# An antibody Fv against a DUF3310 domain-containing protein

The target is a DUF3310 domain-containing protein, possibly just one domain of it: MSEDLVNHPPHYTNGKLETIDRIEDTLSPVEFQGYCKGNVLKYLSRAEYKGNPMTDYEKAQWYLNRMIKSLREA

The starting Fv is: VH: EVQLLESGGGLEQPGGSLRLSCVVSGFDFDDLIMNWVRQAPGKGLEWVAIINPGLGSIYHADSVKGRFTISRDDSKNTLFLQMNNLRAEDTAVYYCTTPPVGEGSGGKFFWGQGTLVTVSS VL: DIVMTQSPLSLPVSPGEPASISCRSTQSLLRKRHNFLDWYLQKPGQSPQLLIYLVSNRASGVPDRFSGSGSGTYFTLKISRVEAEDFGVYYCVQFNPFSMTFGQGTKLEIK

Folding the sequences together gives this model.
Amino acid sequence: MSEDLVNHPPHYTNGKLETIDRIEDTLSPVEFQGYCKGNVLKYLSRAEYKGNPMTDYEKAQWYLNRMIKSLREA
Amino acid sequence: EVQLLESGGGLEQPGGSLRLSCVVSGFDFDDLIMNWVRQAPGKGLEWVAIINPGLGSIYHADSVKGRFTISRDDSKNTLFLQMNNLRAEDTAVYYCTTPPVGEGSGGKFFWGQGTLVTVSS
Amino acid sequence: DIVMTQSPLSLPVSPGEPASISCRSTQSLLRKRHNFLDWYLQKPGQSPQLLIYLVSNRASGVPDRFSGSGSGTYFTLKISRVEAEDFGVYYCVQFNPFSMTFGQGTKLEIK
Repeated sequence: MSEDLVNHPPHYTNGKLETIDRIEDTLSPVEFQGYCKGNVLKYLSRAEYKGNPMTDYEKAQWYLNRMIKSLREA
Repeated sequence: EVQLLESGGGLEQPGGSLRLSCVVSGFDFDDLIMNWVRQAPGKGLEWVAIINPGLGSIYHADSVKGRFTISRDDSKNTLFLQMNNLRAEDTAVYYCTTPPVGEGSGGKFFWGQGTLVTVSS
Repeated sequence: DIVMTQSPLSLPVSPGEPASISCRSTQSLLRKRHNFLDWYLQKPGQSPQLLIYLVSNRASGVPDRFSGSGSGTYFTLKISRVEAEDFGVYYCVQFNPFSMTFGQGTKLEIK
């Protein structure tokens, strides 16, 4: 259930707080999910025209994972 | 390795114009929130403008609103600051700075070395 | 607009002594879960460098003698033992994806 978070307090967990976390904190959940989805669409659409398609596919995956995480927490 | 290089500074008269450039290498330009920040001689840091392509947002400080315009050219990995109607108080070193949004930055901010703008009669 | 006010503006210290710098904002810097307050150091002749982000998180390579704390409208940067490389101007900074705001700076200088 939720006992792991209660029984293992994260007071020394220095999770890396990245710029996308500031964006998420600033936006509503729906806005943040839209932001992530827009970036997925951008990187998928440009992948074959920017010279290194795999990098763009990996970026699209990264934003999709962030979107899914937000949806799960909503 | 992310590198930012500003250019385009120089001496100008009040009422004149300059365009600053910041060329970015070592990271995907499309993932960058970009800022211009300036520092007058002997003074502190002052934010000038921000552009966030992922959010589609552009903002300018009140002190430069209507005179300065931030923009970018994604094909050249270049950030610009168009400075019109220059005033003596615009004299400063101008820095471009970015916290990359996507994978690879670890929350770091990157800063250029700055370019000097001098506005005097 | 958010105004950031640092105290003191000049802080003479001897190497080995502790130092403490405060920062107040005219509006709360707390968003949902995080206070958007960072600390920068600008050494003479250099570009600013990030020390602390989101109140208390040390940037990569920043020694543990630097610590940050605070919430809402009042924040503190502490240096437990000042070293020779720590002298320069310290800025508190509000950053969100829409703007940055700097305090006036605190010059940490040799007593």

Numbering runs sequentially along each chain, without an antibody scheme. Binder residues carry VH or VL, and residues without a chain label are the target's. All structures and binding outcomes here are computed predictions, not measurements.

The site is mostly helical. The VL loops gather around target R22, D25 and T26, with salt bridges from VL D38 to R22 and from VL R33 to D25. CDR-H3 lies against T19, I20, I23 and W62. CDR-H2 meets Y35, and aspartates in CDR-H1 pair with R46 and K59.

Each variant is built on the template, meaning the best design so far, and compared with it.

## Around target T19 and D25

The first variant is VH I33V + VH P99T. VH I33 only grazes T19 and I23, while VH P99, in CDR-H3, rests against T19. The way I see it, the pair is a non-event for predicted binding, and the template stays.

VH V33 still grazes T19, and VH T99 keeps the proline's contact. Elsewhere VL F98 gains L27 and VH L55 loses Y35, changes that may offset each other.

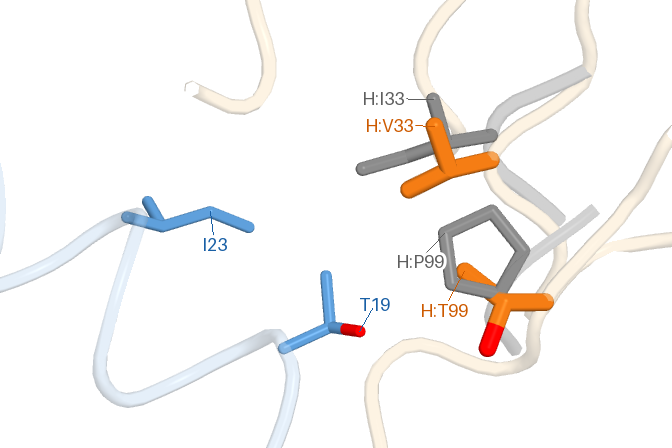
VH P99T and VH I33V beside T19 and I23, with old side chains gray, new ones orange and target residues blue. Here and below, any dashes link polar atoms that lie close in one sampled model; the text follows the consensus of the predictions, so the two can differ.

VL R31K changes a CDR-L1 arginine that just brushes D25. The thing to know about this mutation is that it leaves the modelled interaction with the target about the same, so it is not kept. The lysine brushes D25 too, and preserving the charge at a marginal contact probably changes little.

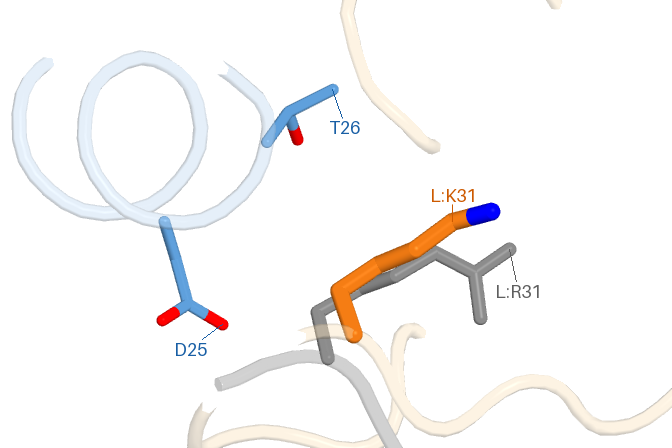
VL R31K near target D25 and T26.

VH G107N + VL N96T alters two residues in faint contact, the glycine with E18 and the asparagine with T26. The predicted effect on binding, judged against the template, is an improvement, and both mutations carry forward.

VH N107 lies against E18 and hydrogen-bonds to R22 and the L17 backbone. Its neighbour VH G106 gains hydrogen bonds to T19, while VL T96 has no steady contact. Better anchoring of CDR-H3 is a plausible reason, though neither mutation is tested alone.

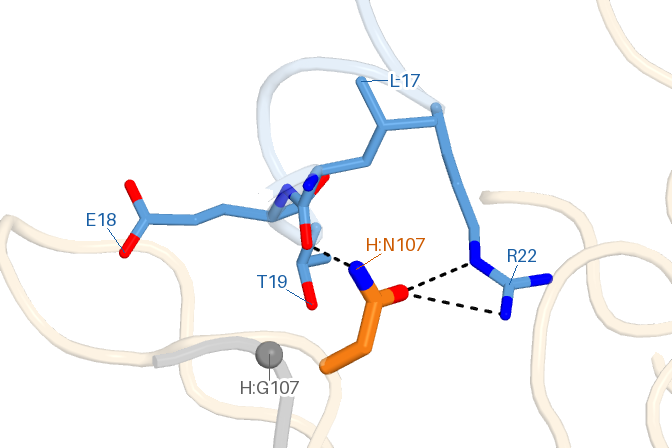
VH G107N with target L17, E18, T19 and R22.

## CDR-H2, CDR-L1 and CDR-H3

In VH G54S + VL F36L, the old glycine hardly reaches Y35, and the old phenylalanine presses on R22 and D25. The way I see it, this pair is a predicted gain for binding, and it becomes the template.

VH S54 sits against Y35 and hydrogen-bonds to N39, while the smaller VL L36 keeps R22. VL R31 and VL T96 settle against D25 and T26 respectively, and VL R33 gains a salt bridge to E73, although VH V101 loses I20 and VL F98 loses T26. The added hydroxyl, a reseating of the VL loops, or both could be responsible.

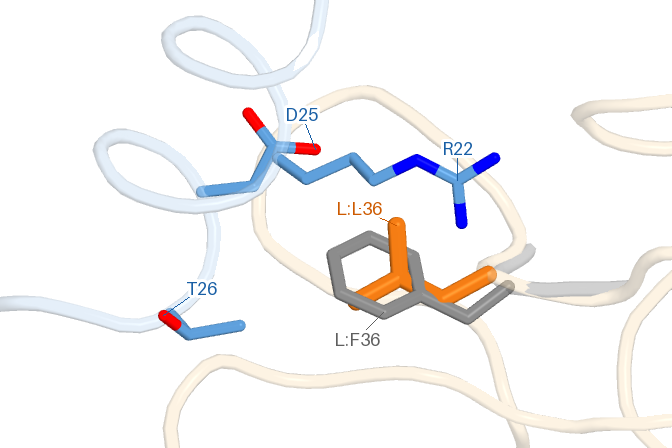
VL F36L with target R22, D25 and T26.

VH P99I replaces the proline resting on T19. The thing to know about this mutation is that it strengthens the predicted interaction with the target, so it is kept.

The isoleucine also rests on T19, and VH P100 loses a backbone hydrogen bond to that residue, so the contacts do not explain the gain. Threonine brought no benefit here alongside VH I33V, which hints that a larger hydrophobic side chain matters more than simply removing proline.

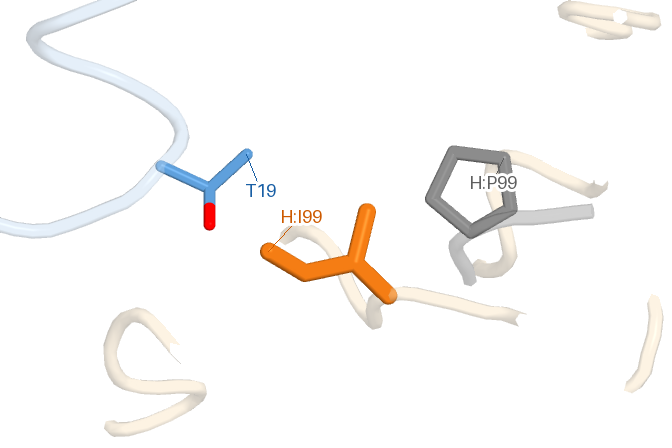
VH P99I beside target T19.

Next is VH F27N + VH N107I. VH F27 has no steady target contact, while VH N107 touches E18 and bonds to the L17 backbone. Judged against the template, the computed effect on binding is neutral, and neither is kept.

VH I107 trades the hydrogen bond for packing against L17 and E18, and VH P100 regains its bond to T19. These contacts may compensate, so the asparagine's bond does not appear essential.

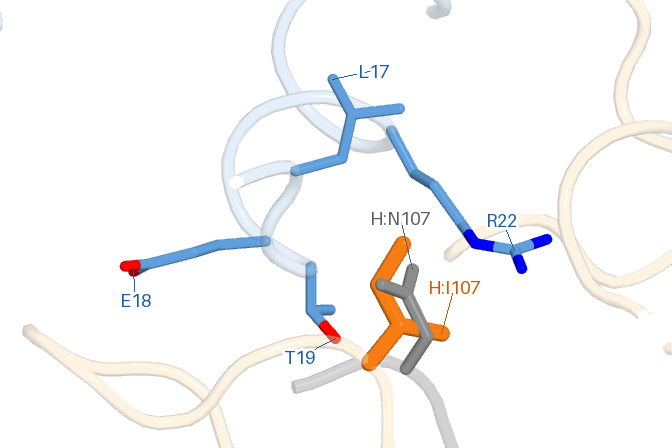
VH N107I with target L17, E18, T19 and R22.

VH F27V changes the same non-contacting phenylalanine by itself. I read it as a non-event for predicted binding, and the template is unchanged. VH V101 regains I20, but the new valine makes no steady contact, which probably explains the position's tolerance.

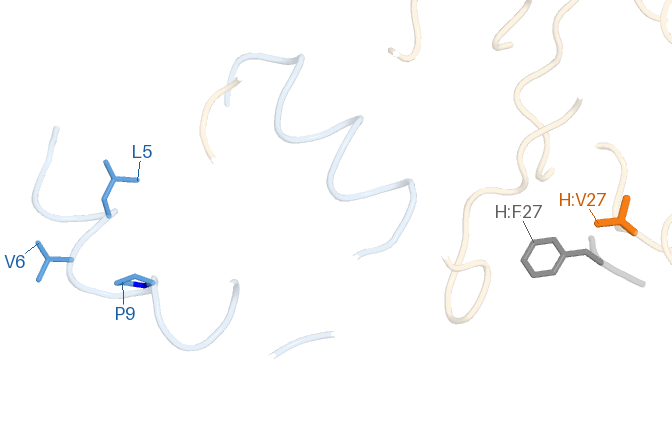
VH F27V shown with target L5, V6 and P9.

VH S105P + VL L36F replaces a serine that skims E18 and a leucine that now only skims R22, D25 and T26. The thing to know about this pair is that it weakens the modelled interaction, so it is dropped.

VL F36 again presses on R22 and D25, but VH P105 has no steady contact. VH I99 loses T19, and VH D31 loses its salt bridge to K59 as the CDR-H1 hydrogen bonds rearrange. Proline may constrain CDR-H3, or the aromatic ring may shift how the Fv sits. The latter would fit the earlier gain that included VL F36L.

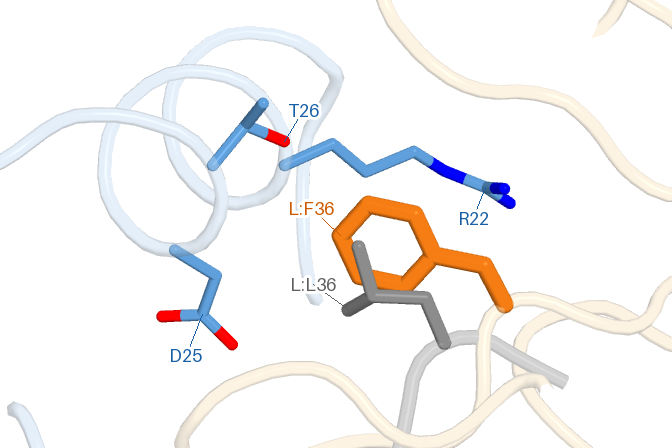
VL L36F with target R22, D25 and T26.

In VH G106R + VH F110I, the glycine holds T19 through backbone hydrogen bonds, and the phenylalanine has no lasting contact. The expected effect on binding, relative to the template, is neutral, and the pair is set aside.

VH R106 only grazes T19, VH I110 stays out of contact, and VH N107 loses its packing on E18. However, VH S105 and VH P100 now hydrogen-bond to T19, so the loop seems to find another way to hold the same residue.

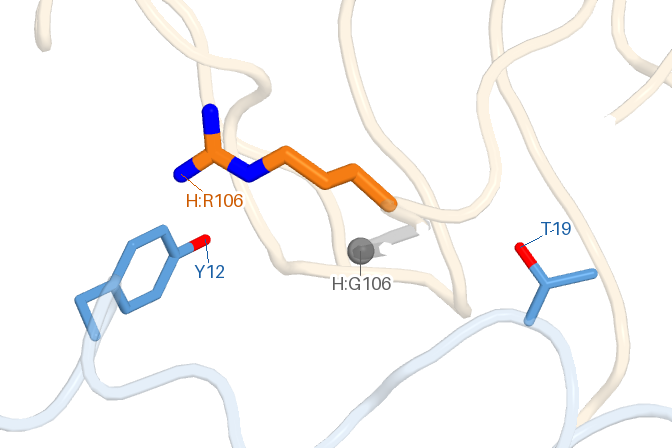
VH G106R with target Y12 and T19.

## Target Y35, I23 and L17

VH L55S + VH F110L changes the leucine lying against Y35 and, again, the non-contacting phenylalanine. The way I see it, this is a loss for predicted binding, and the template stands.

Neither new residue touches the target steadily, and VH S54 shifts its packing from Y35 to K42. A small polar serine cannot cover an aromatic ring as leucine does, so uncovering Y35 is a likely cause, though VH F110L could contribute indirectly.

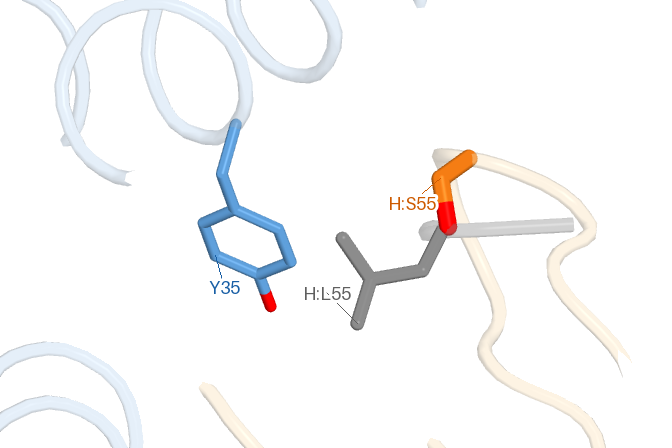
VH L55S beside target Y35.

In VH V101L + VL R31K, the valine sits against I23 and the arginine against D25. The thing to know here is that the pair weakens the predicted interaction, so it is not kept.

VL K31 retains D25, whereas VH L101 meets T19 in place of I23. Since VL R31K alone was neutral on the starting design, suspicion falls on the leucine, which may be too long for the space beside I23.

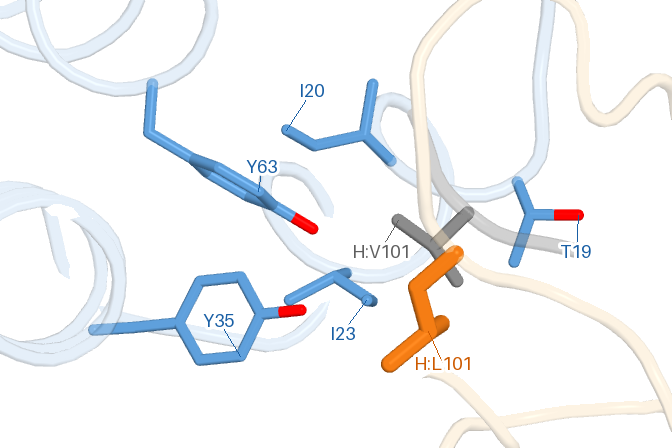
VH V101L among target T19, I20, I23, Y35 and Y63.

VL K32S + VL L54Y replaces a lysine that touches D25 and bonds to the L27 backbone, and a leucine lying against L17 and R22. Against the template, the modelled effect on binding is neutral, and neither carries forward.

VL S32 hydrogen-bonds to D25. VL Y54 keeps the leucine's contacts, adds D21, and bonds to the backbones of E18 and R22. Meanwhile VL R33 and VL H34 lose their backbone bonds to D25, which may cancel those gains.

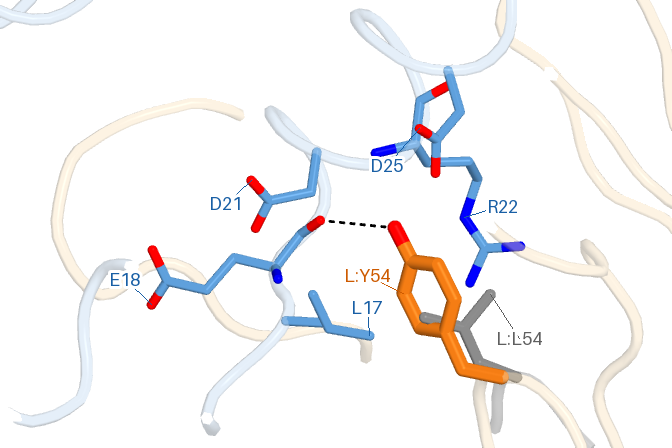
VL L54Y with target L17, E18, D21, R22 and D25.

## The loops facing target D25 and E18

VH P53E + VL R31I changes a CDR-H2 proline with no steady contact and the arginine resting on D25. As I see it, the pair is a gain for predicted binding, and it becomes the template.

VH E53 makes no steady contact either, and VL I31 still rests on D25, so that contact needs no positive charge. Elsewhere VH L55 gains L27, VH V101 gains I20 and VL F95 gains T19, while VL H34 loses a hydrogen bond to D25. Closer packing across the site may be the reason, but neither mutation can be credited alone.

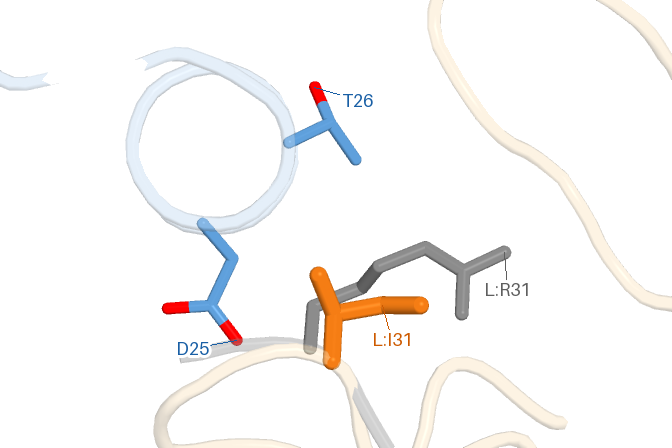
VL R31I near target D25 and T26.

In VH I33V + VH G104L, the isoleucine lightly touches T19 and I23, and the glycine's backbone bonds to E18. The thing to know about this pair is that it weakens the computed interaction, so it is dropped.

VH V33 falls out of contact, VH L104 merely brushes E18, and VL F95 loses T19, although new hydrogen bonds appear elsewhere. VH I33V was part of a neutral variant earlier, so I suspect, without proof, that the loop needs glycine's small size or flexibility here.

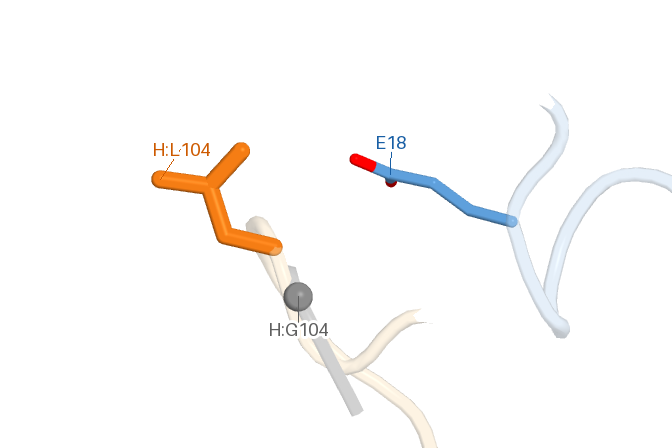
VH G104L beside target E18.

VH S54G + VH N107K removes a serine that touches Y35 and bonds to N39 and K42, along with the asparagine holding L17 and E18. The predicted effect on binding, judged against the template, is a reduction, and neither is kept.

VH G54 only grazes N39 and K42, and VH K107 only grazes K16 and L17. VH G106 loses its bond to the T19 backbone, and packing on L27 and I20 goes too, though VH E53 picks up Y35. Both mutated sites give up hydrogen bonds, so either could account for the decline.

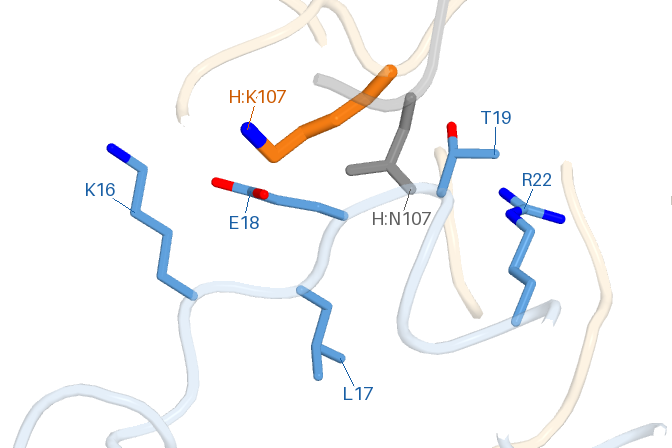
VH N107K with target K16, L17, E18, T19 and R22.

VL L54Y now comes alone, replacing the leucine against L17 and R22. The way I see it, this is a non-event for predicted binding, and the template stays.

The tyrosine keeps both contacts and bonds to the R22 backbone. CDR-L1 gains some contacts, but VL R33 and VL H34 again lose their backbone bonds to D25. The larger ring appears to exchange one set of interactions for another.

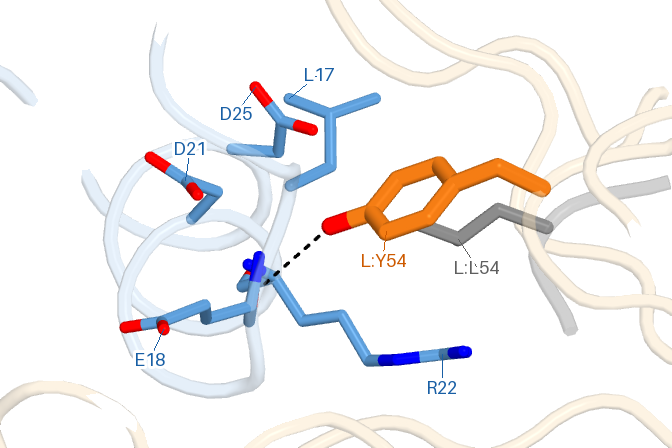
VL L54Y with target L17, E18, D21, R22 and D25.

## The whole interface

The best design carries VH P53E + VH G54S + VH P99I + VH G107N + VL R31I + VL F36L + VL N96T. It is predicted to bind far better than the start, and its interface is modelled with confidence.

Its sequence is: VH: EVQLLESGGGLEQPGGSLRLSCVVSGFDFDDLIMNWVRQAPGKGLEWVAIINESLGSIYHADSVKGRFTISRDDSKNTLFLQMNNLRAEDTAVYYCTTIPVGEGSGNKFFWGQGTLVTVSS VL: DIVMTQSPLSLPVSPGEPASISCRSTQSLLIKRHNLLDWYLQKPGQSPQLLIYLVSNRASGVPDRFSGSGSGTYFTLKISRVEAEDFGVYYCVQFTPFSMTFGQGTKLEIK

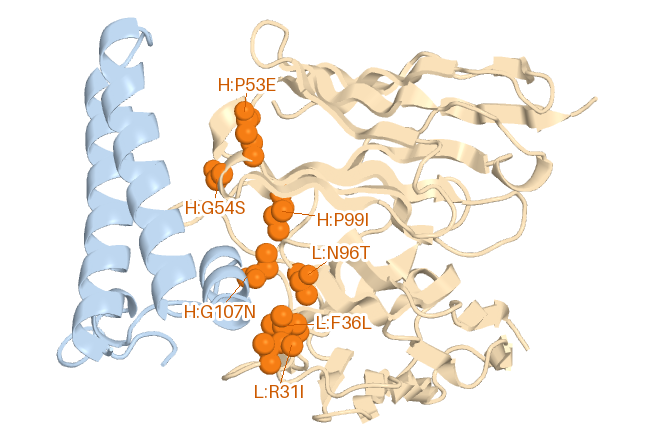
The final complex, with the target pale blue, the binder pale orange and side chains that differ from the start as orange spheres.

The predictions favor a binder that holds target L17 to T19 with CDR-H3. That means glycine at VH 104 and, at VH 107, asparagine for hydrogen bonding, with isoleucine tolerated. They favor isoleucine at VH 99 and a compact valine at VH 101 against I20 and I23. Around Y35, they favor a small hydrogen-bonding serine at VH 54 beside a hydrophobic leucine at VH 55.

In the favored design, aliphatic side chains at VL 31, VL 36 and VL 54 cover D25, R22 and L17, and CDR-L3 lies along T19 to L27. Complementary charges frame the site, although no variant tests them: VL D38 faces R22, VL R33 faces E24 and D25, and the CDR-H1 aspartates face R46 and K59.

The predictions disfavor variants carrying leucine at VH 101 or VH 104, proline at VH 105, lysine at VH 107, glycine at VH 54, serine at VH 55 or phenylalanine at VL 36. Each of these came with a second mutation, so treat them as cautions rather than isolated causes.